# Tuning a nanobody against a DinB-like protein

The target is a DinB-like domain-containing protein from Actinomycetes.

Target sequence: MEPVTPDTKDWTWVLDRPCPECGFVAADVPARDLAGRLLANAASWARVLDGGPGVTRRPAPQVWSPTEYACHVRDVHRVFDERVRLMLEEDVPHFANWDQDETAVQQRYDLQDPVVVGRELTVAASAVAERYAAVPDDAWGRAGIRSNGSEFTVESLGRYHLHDVVHHLHDVSGAMRKDT

Starting nanobody, numbered sequentially rather than by an antibody scheme: QVQLQESGGGLVAAGGSLRLSCAASGNIFSLMAMGWYRQAPGKERELVASISAFGGTYYADSVKGRFTISRDNAKNTVYLAMASLKPEDTAVYYCAASKREFSIRTGLRASDVDYWGQGTQVTVSS

Predicted starting complex, target first:
């Protein structure tokens, strides 16, 4: 029984079952693999953004361009880097929900330079990967709460994080194939 | 280097309203958590409100329901709308910026602030 999920902001169900869209299986991702998988994903995003002038073109008015998706992925790395830091430094920190659509509009993802975005994404991915690599073995269970009531551990937050950036790589690849 | 410049302070009668603005120089404003601190004579600087780069606000209990923090990334500006002002709100108000985020339970910590403004005086007369 698979939910229809491509246009929902709440993807926490992916921690409990395979994503039907991109094939992500959270249970198959050990905490120790998070840093490496995030870096590999960032390398794939760098290749997407090196894909020529079409990377700033929306395939349809309501479908982001590859560059706009890359802006989102960059910001996912930034948000999650700070959430993990807070979970390591504080006892059960509370995170506001992040309105990803509002951020995209307010920060004008539609106008950003793919060369600059690619560098920023790589920096943000490297920073958060180092954060996960530095998590002490006994700290993966530390908790944080999103303001909608969702509770995460560092480990489950990391799996949730990885799904987002993997899923959007799948979104971009599907959109690019459709256009060709 | 980020520089912060507050404006909008002044003298106002109790029950009145003011809106503080803080303009930031530099190109990283949209990545920063922003906050307003205040310092009354003889007291320590205290957090009034903070706003995340990624969504989320914090308000000190003494100002909840009366003050609203907001930001405009296109103008590199953070605002503090202050309503129902009381004499105990009299203080120098400082804009603060940080590269670090905060828990919405506790707000932006002073130890995490990377940049401070010069301050703007707010005086609430009875």
């Amino acid at each position: 029984m698979e939910p229809v999920t491509p246009d929902t902001k709440d993807w926490t169900w992916v921690l409990d079952r395979p994503c039907p869209e991109c094939g992500f299986v959270a249970a198959d991702v050990p905490a120790r693999d998070l840093a490496g998988r995030l870096l590999a994903n960032a390398a794939s995003w760098a290749r997407v953004l090196d894909g020529g002038p079409g990377v700033t073109r929306r395939p349809a008015p309501q479908v982001w361009s590859p560059t706009e998706y890359a802006c989102h992925v960059r910001d996912v790395h930034r948000v999650f880097d700070e959430r993990v830091r807070l979970m390591l430094e504080e006892d059960v920190p509370h995170f506001a929900n992040w309105d990803q659509d509002e951020t995209a509009v307010q920060q004008r993802y539609d106008l950003q330079d793919p060369v600059v975005v690619g560098r920023e994404l790589t920096v943000a991915a490297s920073a958060v990967a180092e954060r996960y690599a530095a998590v002490p073995d006994d700290a993966w269970g530390r908790a944080g709460i999103r303001s909608n009531g969702s509770e995460f551990t560092v480990e489950s937050l990391g799996r949730y994080h990885l799904h987002d950036v993997v899923h959007h790589l799948h979104d971009v690849s599907g959109a690019m194939r459709k256009d060709t | 280097q980020v520089q912060l410049q507050e404006s909008g302070g002044g003298l106002v009668a109790a029950g009145g309203s003011l809106r503080l603005s803080c303009a930031a120089s530099g190109n990283i404003f949209s990545l920063m958590a922003m906050g307003w601190y205040r310092q009354a004579p003889g007291k320590e600087r205290e957090l009034v409100a903070s706003i995340s780069a990624f969504g989320g606000t914090y308000y000190a209990d003494s100002v909840k329901g009366r003050f609203t923090i907001s930001r405009d990334n296109a103008k590199n500006t953070v605002y503090l709308a202050m309503a129902s002002l009381k004499p105990e709100d009299t203080a120098v108000y400082y804009c603060a910026a940080s590269k670090r985020e905060f828990s919405i339970r506790t707000g932006l910590r002073a130890s995490d602030v990377d940049y401070w403004g010069q301050g703007t005086q707010v005086t609430v007369s009875s």

Every structure and every change in binding described here is a prediction, not a measurement.

## CDR3 and CDR2 along the target's loop

What happens on changing the binder's arginine 105 to phenylalanine?

Result: The mutant ranks far worse than its parent, the starting design, and is dropped. Arg105, in CDR3, rests against the target's His94 and hydrogen-bonds to the backbone of its Asp91. Phenylalanine's side chain cannot donate that bond, which may be one reason no reliable complex emerges.

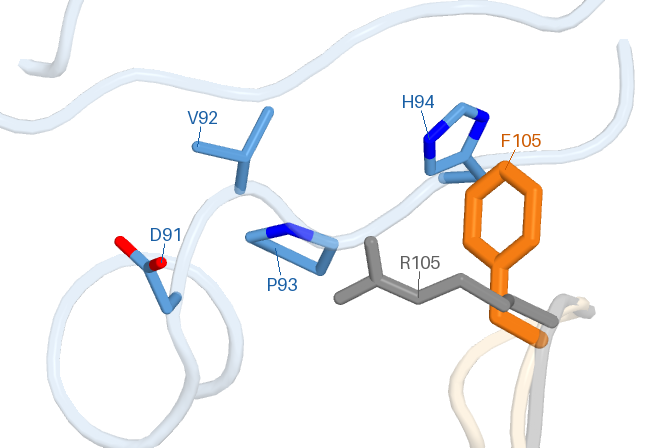
Arginine 105 to phenylalanine, overlaid on the parent's pose near target Asp91 and His94, with the old side chain gray, the new one orange and target residues blue. Only one of the repeated predictions is pictured each time, with dashes for its possible hydrogen bonds; the text counts only contacts that most of the models share.

In CDR2, what about glycine 56 to serine?

Result: This is predicted to be very harmful, so the parent stays. Gly56 only grazes the target's Ala96, yet with serine the binder's placement becomes uncertain. So light a contact explains little, though the loop may need glycine's backbone freedom.

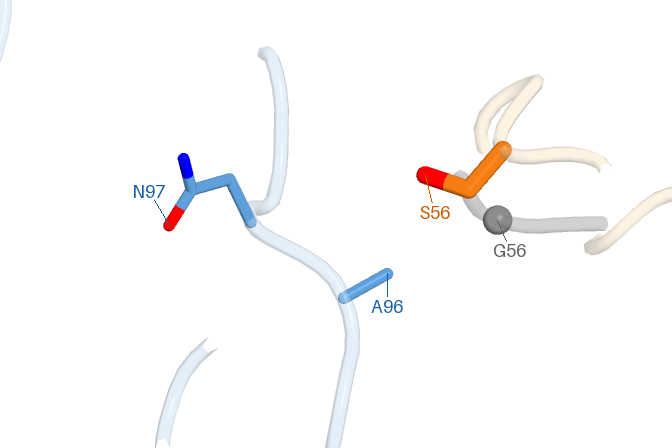
Glycine 56 to serine, beside target Ala96 and Asn97.

## CDR3 facing the target's Arg85

How does the binder fare with arginine 100 to histidine?

Result: It scores above the parent and takes its place. Arg100 forms a salt bridge with the target's Glu89, but also presses against the target's Arg85, another positive charge. His100 gives up the bridge and instead nestles against target Glu82 and Arg85, hydrogen-bonding to both.

Elsewhere, binder Asp112 gains a salt bridge to Arg85, and binder Phe54 gains contact with target Asp75. A shorter, mostly neutral side chain probably relieves repulsion while keeping a polar group where it is useful.

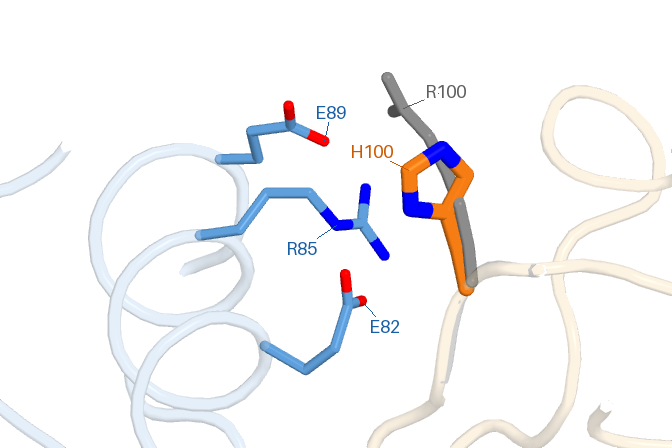
Arginine 100 to histidine, with target Glu82, Arg85 and Glu89.

## The patches around target Trp98 and His94

What comes of pairing phenylalanine 54 to aspartate with isoleucine 104 to threonine?

Result: The pair scores far below the parent and is set aside. In the parent, CDR2's Phe54 lies against target Asp75, Val79 and Trp98. CDR3's Ile104 touches target His94 and Ala96 and makes a backbone-to-backbone hydrogen bond with His94. The mutant has no dependable pose. A carboxylate seems ill suited to a partly greasy patch that already holds an acid, but either mutation could be responsible.

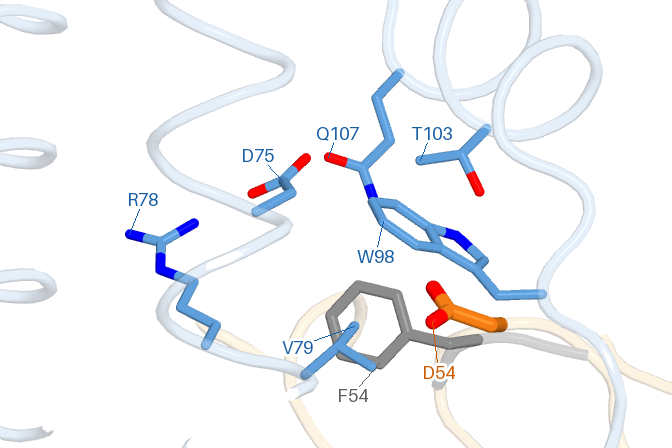
Phenylalanine 54 to aspartate, overlaid on the parent's pose among target Asp75, Arg78, Val79 and Trp98.

And serine 103 to arginine together with isoleucine 104 to asparagine?

Result: This mutant ranks far worse, leaving the parent unchanged. Binder Ser103 sits against target Pro93 and hydrogen-bonds to the His94 backbone, right beside the contacts of Ile104. The mutant cannot be placed with confidence. Arginine may be too long for this spot, though its effect cannot be separated from the asparagine's.

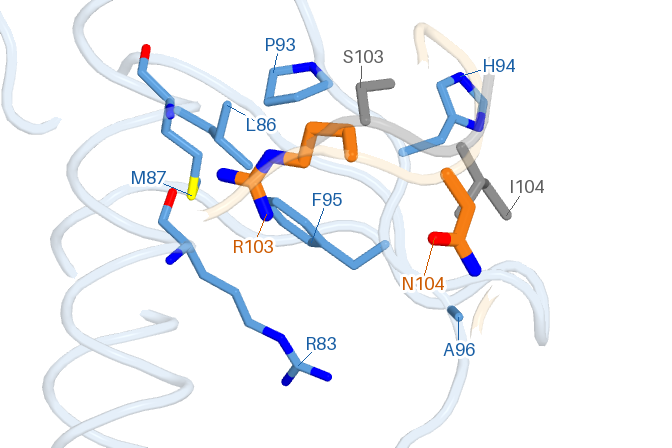
Serine 103 to arginine and isoleucine 104 to asparagine, overlaid on the parent's pose near target Leu86, Pro93, His94 and Ala96.

What does phenylalanine 54 to glycine do on its own?

Result: It is predicted to be very harmful, and Phe54 is kept. Glycine makes no lasting contact in place of the ring's packing with target Asp75, Val79 and Trp98. The binder also shifts, so that its Leu31 leaves target Arg78 and its Glu101 no longer packs against target Glu82. This suggests that the ring anchors more than its own neighborhood.

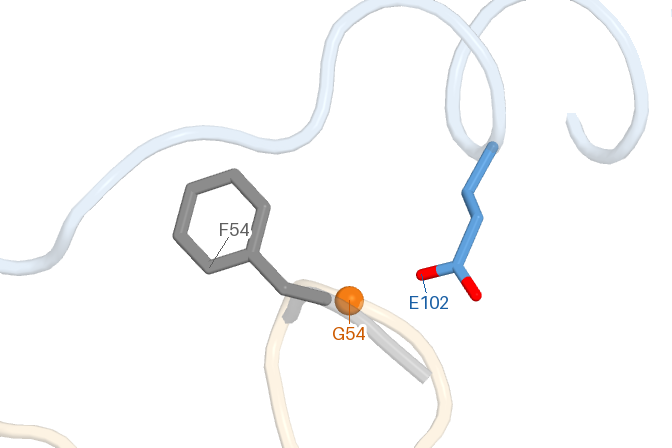
Phenylalanine 54 to glycine, with the parent overlaid on the mutant's pose and target Glu102 drawn.

## CDR3 across the target's helix and loop

How does lysine 99 to glutamate, combined with arginine 109 to leucine, compare?

Result: It scores far below the parent and is discarded. Binder Lys99 only brushes target Glu82, whereas binder Arg109 forms salt bridges with target Glu89 and Glu90, despite the nearby Arg85. No convincing pose is found for the mutant. Leucine cannot make those bridges and Glu99 could repel Glu82, so both mutations may contribute.

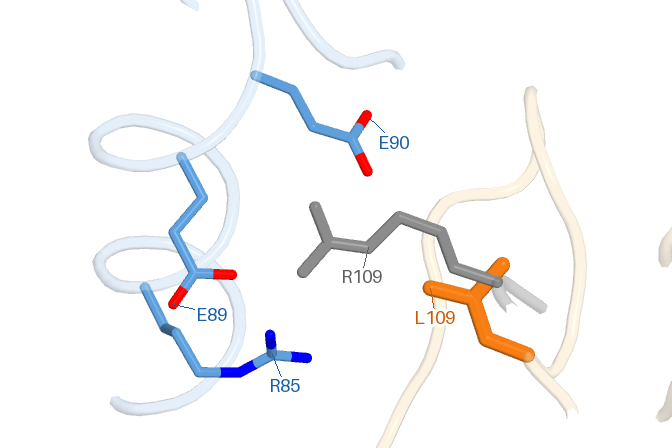
Arginine 109 to leucine, near target Arg85, Glu89 and Glu90.

What if the mutations are glutamate 101 to aspartate and isoleucine 104 to phenylalanine?

Result: Together they rank far worse, and neither is retained. Binder Glu101 leans on target Glu82, and its backbone hydrogen-bonds to Glu82 and Arg85, while Ile104 lies along target His94 and Ala96. The mutant's pose is too uncertain to read contacts from. A shorter acid might bring its charge too near Glu82, or the ring might crowd the target's loop.

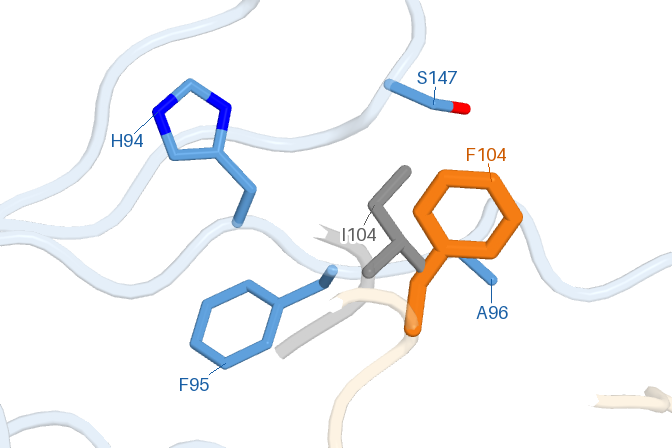
Isoleucine 104 to phenylalanine, with target His94, Phe95, Ala96 and Ser147.

Where does histidine 100 to glutamine plus serine 103 to histidine land?

Result: The combination is predicted to be very harmful, so the parent stands. It alters both the His100 hold on target Glu82 and Arg85 and the Ser103 fit against target Pro93 and His94, and it yields no trustworthy complex. Glutamine may not reproduce histidine's bonding geometry, or a ring at 103 may be too bulky.

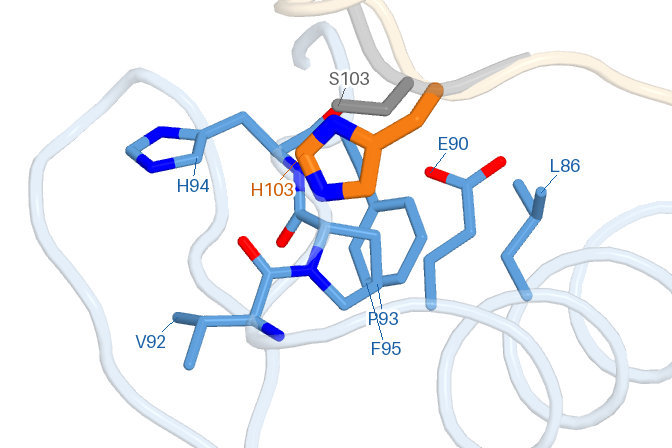
Serine 103 to histidine, overlaid on the parent's pose near target Glu90, Pro93 and His94.

## CDR2 and CDR3 from target His94 to Gln107

What is the effect of glycine 55 to tyrosine with isoleucine 104 to glutamate?

Result: The mutant ranks better and becomes the parent. Binder Gly55 has no stable contact, but Tyr55 reaches a target helix at Glu102, Thr103 and Gln106. Glu104 keeps the backbone bond and packing with target His94, and trades contact with Ala96 for Phe95 and Ser147.

New backbone-to-backbone hydrogen bonds also join binder Phe54, Gly56 and Phe102 to target Asp99, Asn97 and Ala96, respectively. Tyrosine's broad ring and glutamate's flexible chain may let both CDRs settle closer, but neither mutation can be credited alone.

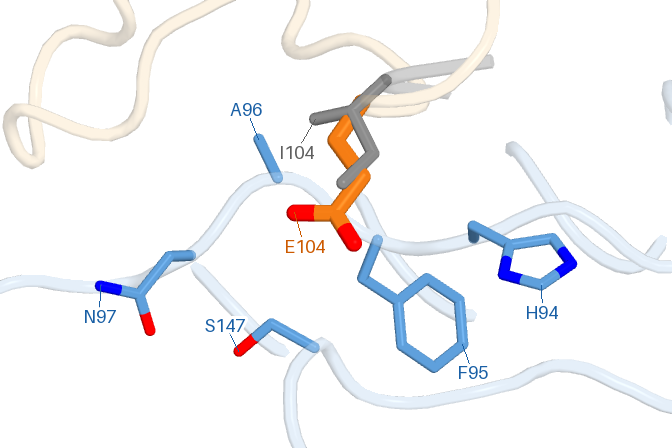
Isoleucine 104 to glutamate, with target His94, Phe95, Ala96 and Ser147.

How about phenylalanine 54 to isoleucine alongside arginine 105 to threonine?

Result: This scores far below the parent and goes no further. The parent's Phe54 meets target Asp75, Val79 and Trp98, and its Arg105 lies on target His94. The mutant finds no clear way to dock. Isoleucine is hydrophobic but may be a poor stand-in for a flat ring, and threonine may lack arginine's reach.

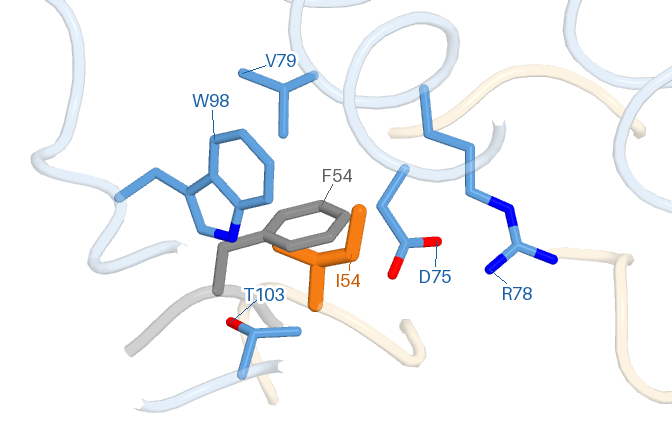
Phenylalanine 54 to isoleucine, among target Asp75, Val79 and Trp98.

What follows from phenylalanine 102 to tryptophan?

Result: It ranks worse, so the binder keeps Phe102. Both residues touch target Ala96 and pair with its backbone. In the mutant, binder Glu104 leaves target Ser147 to contact Ala96 and bond to the Asn97 backbone, while the backbone of binder Ala53 bonds to target Gln107. These contacts do not explain the decline.

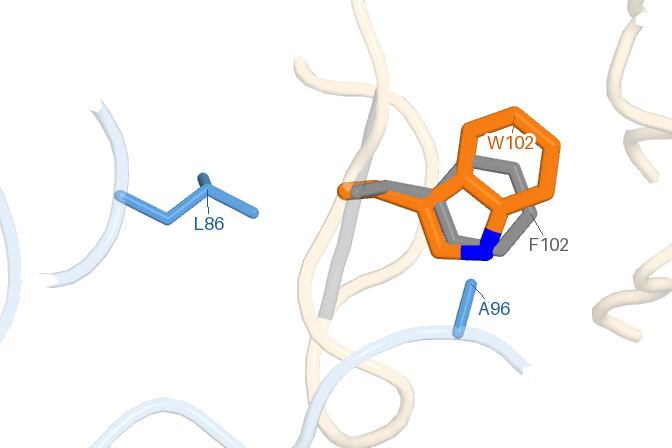
Phenylalanine 102 to tryptophan, beside target Leu86 and Ala96.

## The target's charged stretch from Arg78 to Glu90

What happens with glutamate 101 to leucine and arginine 109 to proline?

Result: The pair is predicted to be very harmful and is not carried forward. In the parent, Glu101 engages target Glu82 and Arg85, and Arg109 bridges to target Glu89 and Glu90. The mutant has no reliable pose. Proline removes the positive charge and could distort CDR3, although the leucine may share the blame.

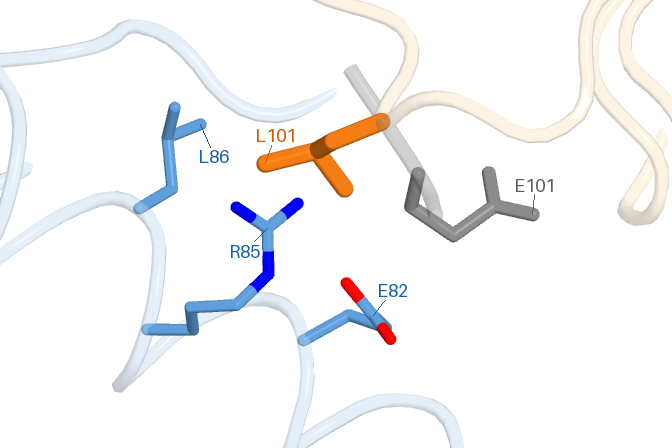
Glutamate 101 to leucine, with target Glu82, Arg85 and Leu86.

How does aspartate 112 to serine turn out?

Result: It scores below the parent, and Asp112 stays. This binder residue forms a salt bridge with target Arg85 while sitting near the like-charged Glu89. Serine makes no persistent contact, and binder Arg109 moves away from Arg85 and loses its bridge to Glu89. The lost attractions apparently outweigh the relieved repulsions.

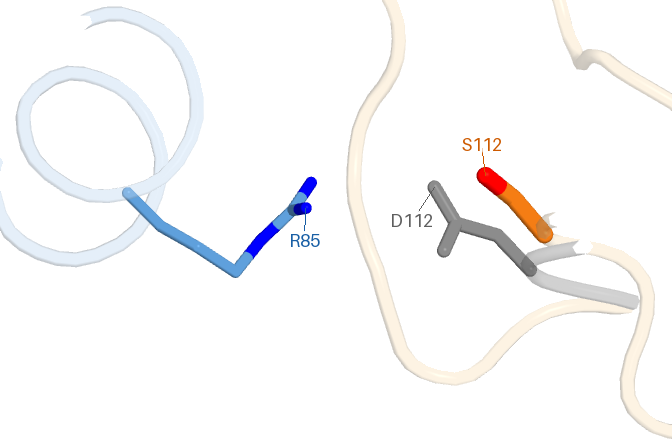
Aspartate 112 to serine, beside target Arg85.

What about leucine 31 to glutamate, in CDR1, with serine 103 to asparagine?

Result: This is predicted to be helpful, and both mutations are kept. Binder Glu31 preserves leucine's packing against target Arg78 and adds a salt bridge to it, though it also comes near target Glu120. Asn103 retains serine's hydrogen bond to the target's His94 backbone, adds one to Glu90, and fits against Pro93 and His94. Each builds on an existing contact, and either could account for the gain.

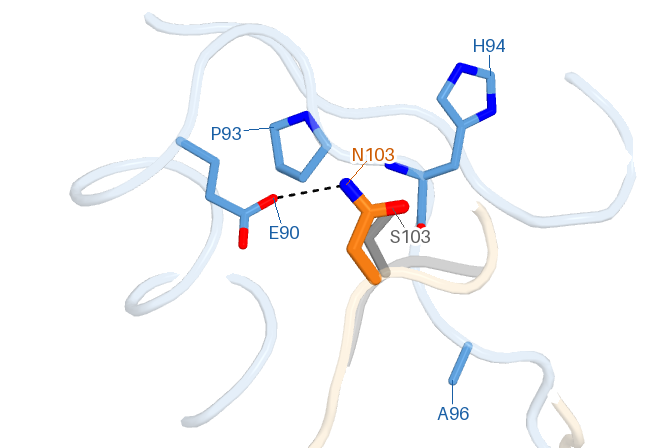
Serine 103 to asparagine, with target Glu90, Pro93 and His94.

## The whole interface

The best design ranks far better than the start and has a confidently predicted interface. It combines arginine 100 to histidine, glycine 55 to tyrosine, isoleucine 104 to glutamate, leucine 31 to glutamate and serine 103 to asparagine.

Final sequence: QVQLQESGGGLVAAGGSLRLSCAASGNIFSEMAMGWYRQAPGKERELVASISAFYGTYYADSVKGRFTISRDNAKNTVYLAMASLKPEDTAVYYCAASKHEFNERTGLRASDVDYWGQGTQVTVSS

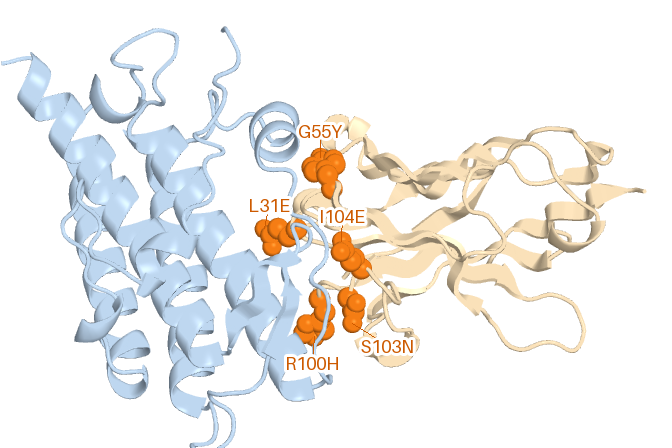
The final complex, with the target pale blue, the binder pale orange and the side chains that differ from the start as orange spheres.

In CDR2, the predictions favor an aromatic anchor, Phe54, against target Val79 and Trp98, and glycine at 56. Along the target's loop they favor backbone pairing, with phenylalanine rather than tryptophan at binder position 102 and arginine at 105. Around the target's Arg85, Glu89 and Glu90 they favor a matching polar set on the binder: hydrogen-bonding His100, acidic Asp112 and probably basic Arg109, with the Glu101 backbone bonded alongside.

A ring at binder position 55, glutamates at 31 and 104, and a compact polar residue at 103 are also favored, though only as parts of paired mutations. The predictions argue against removing the ring at 54, placing arginine at 100 beside the target's Arg85, and breaking the CDR3 salt bridges. Less certainly, they also argue against bulky side chains at 103.